# Fitting a nanobody to archaeal ribosomal protein uL13

The site on uL13, a protein of the archaeal large ribosomal subunit, posed a mixed chemical problem. Its helices and loops are rich in lysine and arginine, with nonpolar residues scattered among them. A binder must cover such a surface without stranding charges or polar backbone groups away from water.

Target sequence: MTVIDGTDLVLGRMSSHIAKRLLNGEKIDLVNAERVVIIGREESATQKFRKRIELAQKGNPEKGPKYPRMPDKIVKLSIRGMLPFKKSRGRKAFENLKTHIGVPKELEKENMETVEEAKKDLERQYIRMAKLSRQLGARWH

Starting nanobody sequence: DVQLQESGGGLVQAGGSLRLSCAASGSISNFEMQGWWRQAPGKEREFVARITHDGDTGLADSVKGRFTISIDSAENTLALQMNRLKPEDTAVYYCFAVTFDFYWGQGTQVTVSS

Predicted complex (target, then binder):
């Protein structure tokens, strides 16, 4: 079991890294999902996610994709998108992933890794998953 | 990375029909949603139609009953059948696809003469 601290990790780079490890058979708990970041302007990131939700709603409201607004679920969806989910290998890899807001009590004593190649550049604009989630209307504690 | 190419645009008289196609560089079974937007001269882009991977469709009110969106899995293409075309349907039509990211085509011109 591996515990990864999502703090200051860029969503796409982090997701690619985690997906590769899951495909190699690792069990991964991602903590602090709300502290994961998306590089770019806040308005652009928020509008991209709102557009996805709006497009899903253009048909039967009971059908179509459900786009999550909770930080841990958004991160989980990003990682899922990098797995070959049409194949058994991808589905089994996904079962080994758990994502969390904050750090669950049962994981507080675990040694936490970071992903250096996914760390955000200090100089670039970004939005944290927590802020994006709240801008999409999610409530969580 | 996904590349999208539209085809089938052109000039048609009012009341006529056109069929637009969109070819994708990757398998369309990986798209959660795909569809069409259009942009008339001097106007903002507007939604036309979208279809989900499981076949749920949504169309703009202005085209319901006249346009049909479909997927051809064997040809790996998205189609828009446009019937009873009106001059107001004149626009550049853009194919789009959604995974976690958005992808857009280059657009194809549809011109409906009165």

All structures and binding outcomes here were predicted by computer, and none came from an experiment. Numbering runs sequentially along each chain, not by an antibody convention. Swaps are always in the binder, and each candidate was compared with the baseline, the best design so far. The starting nanobody could not be placed reliably on the target.

## 1. R50V and F102Q

R50V in CDR2 with F102Q in CDR3 ranked lower than the start. The swaps removed a positive charge and an aromatic ring, but neither design had a dependable pose to explain the loss.

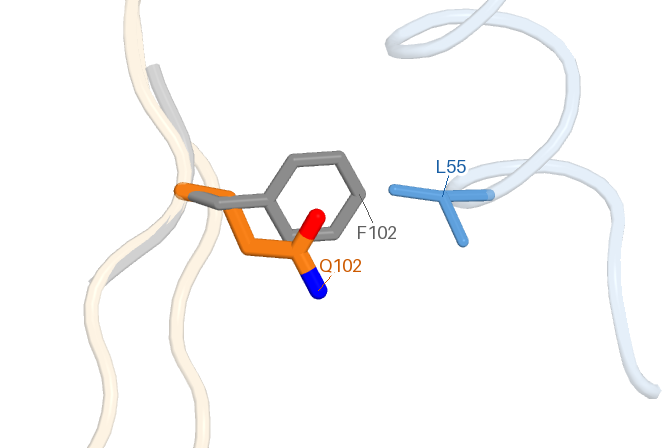
F102Q near target L55, with the old binder laid onto the new pose, the old side chain gray, the new one orange and the target blue. In every panel, a dashed line is a polar contact in that particular model; the text counts only contacts that most of the models share.

## 2. E32W, T57N and G58E

Combining E32W in CDR1 with T57N and G58E in CDR2 weakened predicted binding. One loop gained a bulky ring and the other lost a flexible glycine, while placement stayed uncertain.

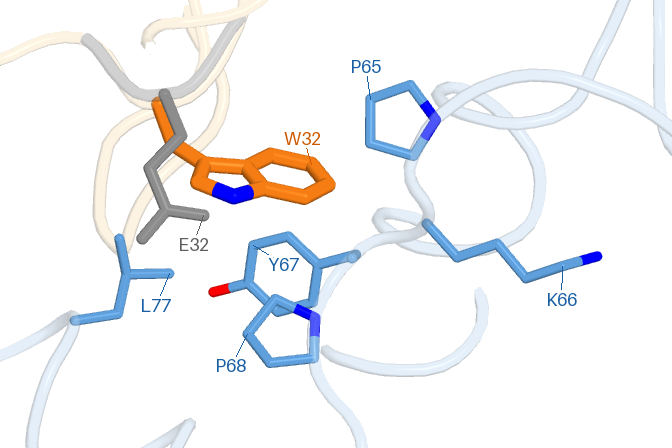
E32W beside target P65, K66, Y67 and L77, with the old binder overlaid on the new pose.

## 3. D56K and F100I

The candidate carrying D56K and F100I ranked lower. It reversed a CDR2 charge and replaced a CDR3 ring with a branched chain, leaving no trustworthy contacts to interpret.

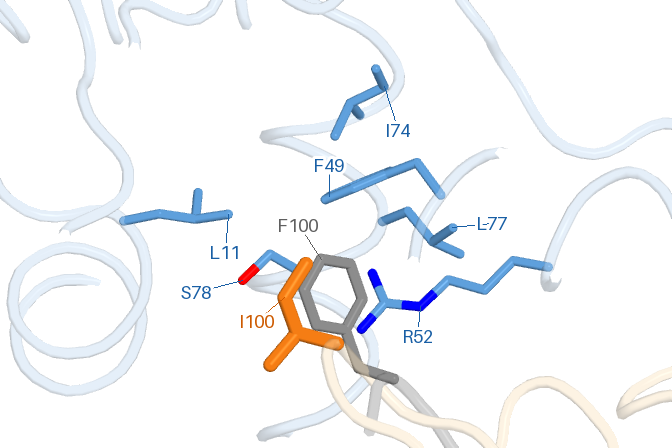
F100I among target L11, F49, R52, I74, L77 and S78.

## 4. S29K and G58L

With S29K and G58L, the nanobody was predicted to bind more weakly. An extra CDR1 lysine might be unwelcome near a basic surface, although the pose was too doubtful to confirm this.

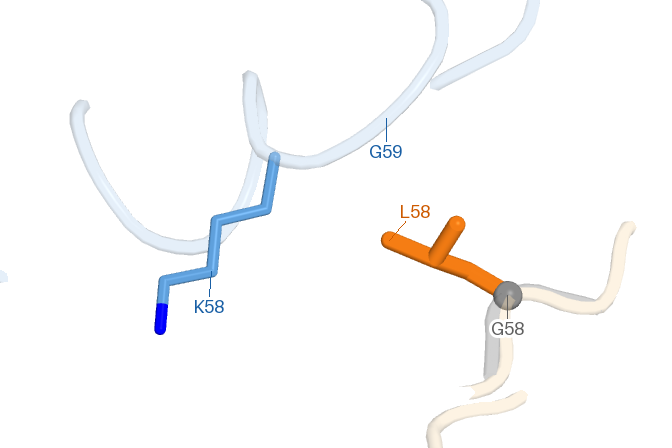
G58L near target K58 and G59, with the old binder superimposed on the new pose.

## 5. R50G, D56A and F96W

R50G, D56A and F96W together ranked below the baseline. Stripping two charges from CDR2 and enlarging a CDR3 ring did not settle the binder's position.

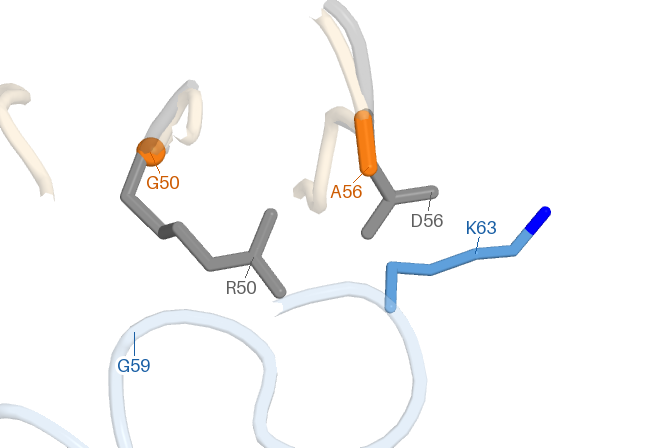
R50G and D56A near target G59 and K63, with the old binder overlaid on the new pose.

## 6. E32N, D56K and F100I

Predicted binding fell with E32N, D56K and F100I. Neutralizing a CDR1 acid did not rescue the pair from candidate 3 or yield a credible complex.

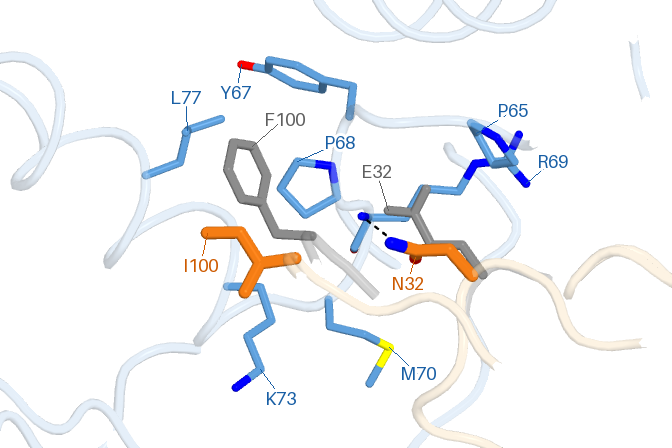
F100I and E32N with target P65, Y67, M70 and L77, the old binder laid onto the new pose.

## 7. S29A and F100Y

S29A paired with F100Y ranked lower. CDR1 lost a hydroxyl and CDR3 gained one, but where either sat against the target remained unclear.

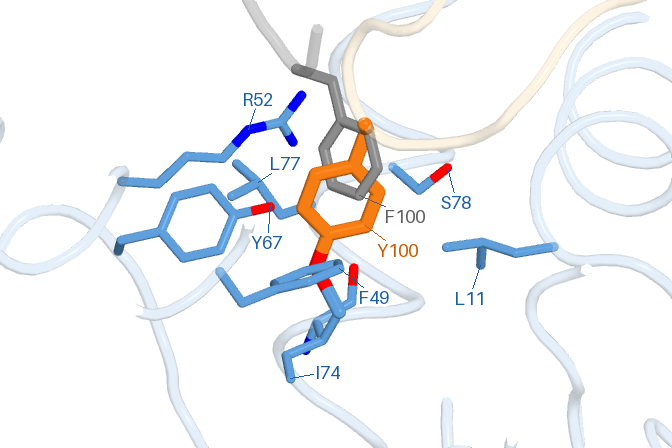
F100Y among target L11, F49, R52, Y67 and L77.

## 8. S29D, F100L and F102V

The combination of S29D, F100L and F102V was predicted to bind more weakly. Adding a CDR1 acid and making two CDR3 aromatics aliphatic gave no reliable pose, and the start remained the baseline.

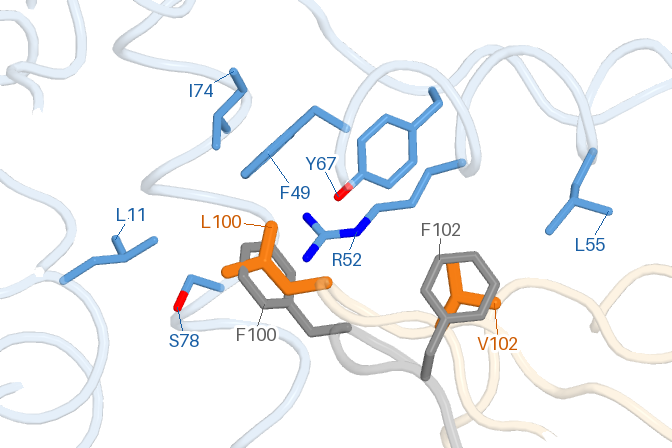
F100L and F102V with target L11, F49, R52, L55 and Y67.

## 9. E32F, T99N and F102E

E32F, T99N and F102E ranked higher, and all three were carried forward. The binder now had a defined pose. Its F32 lay against target A56, P65, K66 and Y67, where proline and tyrosine rings offer good partners for an aromatic side chain. The backbone of binder N99 hydrogen-bonded to target Y67.

Binder E102 only grazed target K48 and R52, though its charge suited both. Because the swaps arrived together, none could be credited alone.

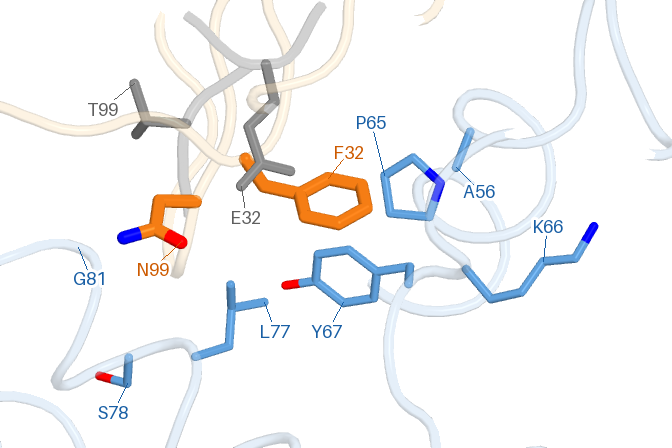
E32F and T99N with target A56, P65, K66, Y67 and L77.

## 10. S29D and F100I

With S29D and F100I, the nanobody was predicted to bind far more tightly and became the baseline. Binder S29 had merely brushed target G81, L83 and P84, whereas D29 made a backbone-to-backbone hydrogen bond with G81 and rested on the other two. Nearby, binder N30 also bonded to the G81 backbone, and binder I28 settled against target G81 and M82.

Binder F100 had contacted target L11 and I38. I100 instead fitted against L11, L77 and S78, keeping its backbone bond to target R52. Both swaps had appeared in losing candidates, so their value probably depended on the surrounding sequence.

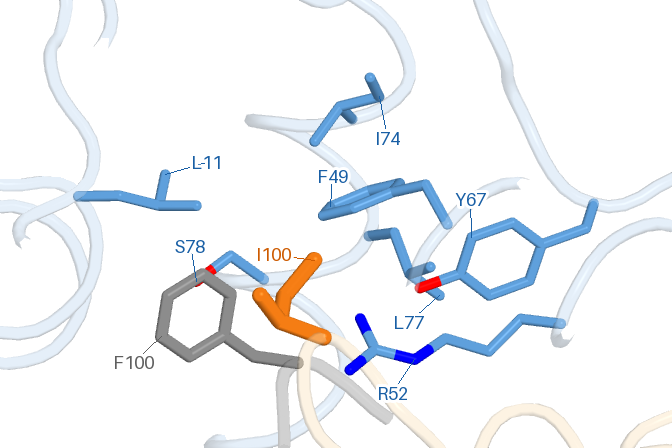
F100I among target L11, R52, I74, L77 and S78.

## 11. F32R, N99H and D101E

F32R, N99H and D101E ranked far lower, and the pose became unreliable. In the baseline, binder F32 and N99 both engaged target Y67 and L77, while D101 hardly reached target R52. Replacing a packed ring with a cation near target K66, and a small amide with a ring, plausibly disrupted that shared patch.

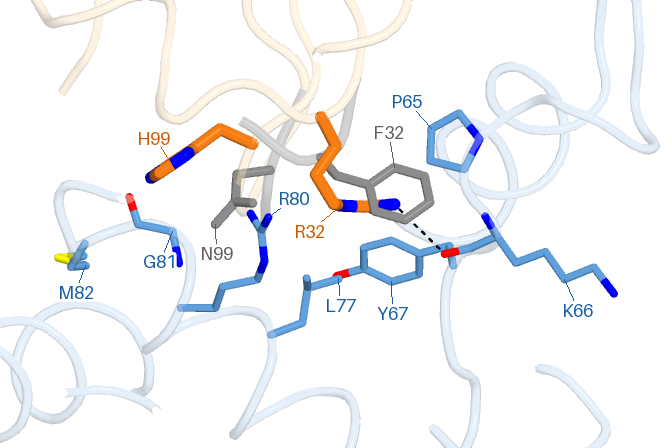
F32R and N99H with target P65, K66, Y67, L77 and R80.

## 12. T57I and N99G

Predicted binding was far weaker with T57I and N99G. Binder position 57 stayed at the fringe, near target N60. G99, however, lost the asparagine's packing on target L77 and its hydrogen bonds to Y67 and the L77 backbone.

Binder I28 also lost its packing, and D29 its bond to target G81. A new salt bridge from binder D101 to target K48 did not compensate. The contacts suggested N99G as the costlier swap.

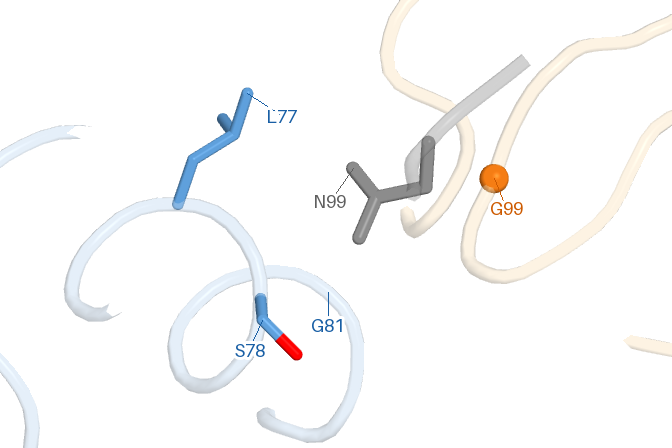
N99G beside target L77, S78 and G81.

## 13. G58Q, L59M and I100V

The candidate with G58Q, L59M and I100V ranked lower. Binder Q58 gained packing and a hydrogen bond to the backbone of target K58, M59 made no lasting contact, and V100 kept the isoleucine's partners.

CDR1 gained other hydrogen bonds, but its I28 left target G81 and M82, and D29 lost its backbone bond to G81. That rearrangement, or valine's smaller volume, may have outweighed the gains.

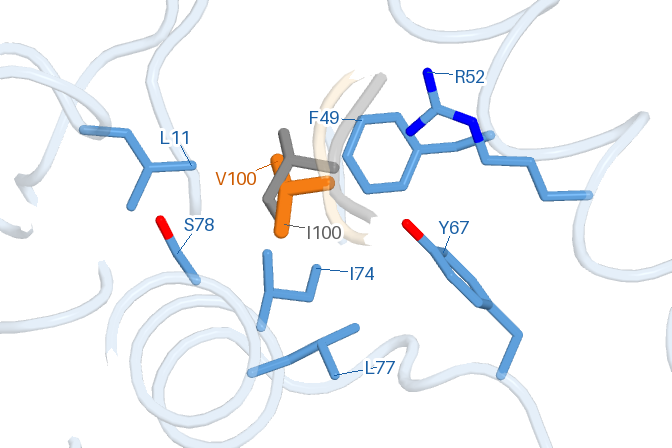
I100V among target L11, R52, I74, L77 and S78.

## 14. D29I, T57S and N99Q

D29I, T57S and N99Q weakened predicted binding. Binder I29 and Q99 preserved the earlier hydrogen bonds and added packing on target M82 and G81, respectively, while S57 still only skimmed target N60. The contacts did not explain the loss, although removing an acid near this basic site might have mattered.

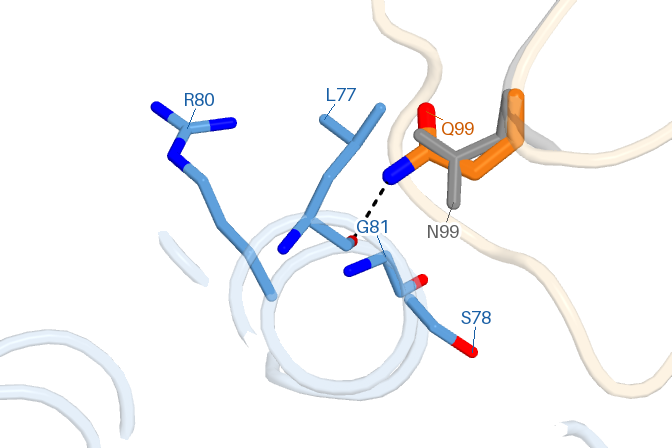
N99Q beside target L77, S78, R80 and G81.

## 15. H53Y and V98L

H53Y with V98L ranked higher, and both joined the baseline. In CDR2, Y53 kept the histidine's contact with target R80 and also reached P65. In CDR3, L98 extended the valine's packing on target R52 to A56 and Y67. The larger side chains probably covered this surface more fully.

Elsewhere, framework F47 and N76 met target G59 and K86, and the backbone of binder I100 bonded to target Y67. Binder M33 gave up target R52 and L55, and D29 gave up L83.

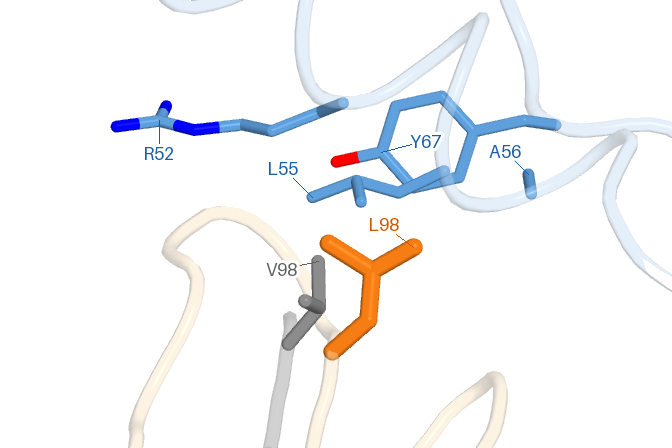
V98L with target R52, L55, A56 and Y67.

## 16. N30L and Y53L

The N30L and Y53L candidate was predicted to bind far more weakly. Binder L30 still lay on target F85 but lost the backbone bond to G81, while L53 left target P65 and scarcely met R80. Binder N99 also lost its bond to the target L77 backbone. Leucine can make the same backbone bonds as asparagine, so a shift in loop position was a plausible cause.

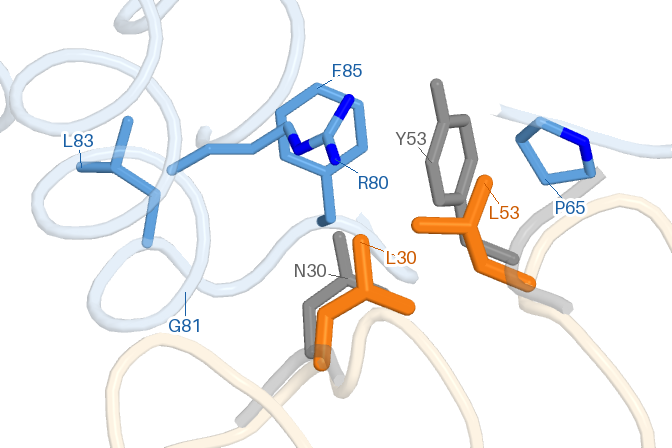
N30L and Y53L with target P65, R80, G81, L83 and F85.

## What this target wants from a binder

Candidate 15 was the best design and ranked far above the start. It carried S29D, E32F, H53Y, V98L, T99N, F100I and F102E, and its interface was predicted with confidence.

Final sequence: DVQLQESGGGLVQAGGSLRLSCAASGSIDNFFMQGWWRQAPGKEREFVARITYDGDTGLADSVKGRFTISIDSAENTLALQMNRLKPEDTAVYYCFALNIDEYWGQGTQVTVSS

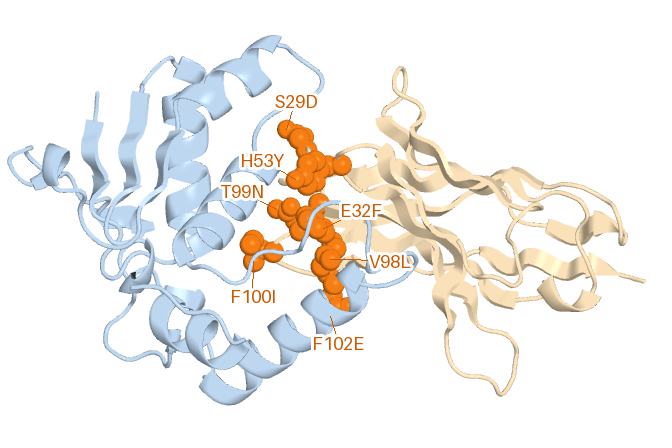
The final complex, with the target pale blue, the binder pale orange and side chains that differ from the start as orange spheres.

The predictions favored aromatic side chains at binder positions 32 and 53, around target P65, and branched nonpolar ones at 98 and 100. Binder L98 covered target R52, A56 and Y67, while I100 fitted against L11, I74, L77 and S78.

They also favored small polar residues where the target exposed its backbone: binder N99 at target L77, and D29 and N30 at target G81, with binder I28 packed alongside. Acids suited the basic helix, where binder D101 and E102 formed salt bridges with target R52 and K51. Unchanged binder W37, F47, R50 and F96 supported the interface along target L55 to N60.

Swaps to avoid, though each was tested only in combination, included arginine at 32, glycine or histidine at 99, and leucine at 30 and 53. Extra contacts alone did not ensure tighter predicted binding, and the highest-ranked designs joined close packing to intact hydrogen bonds with the target's backbone.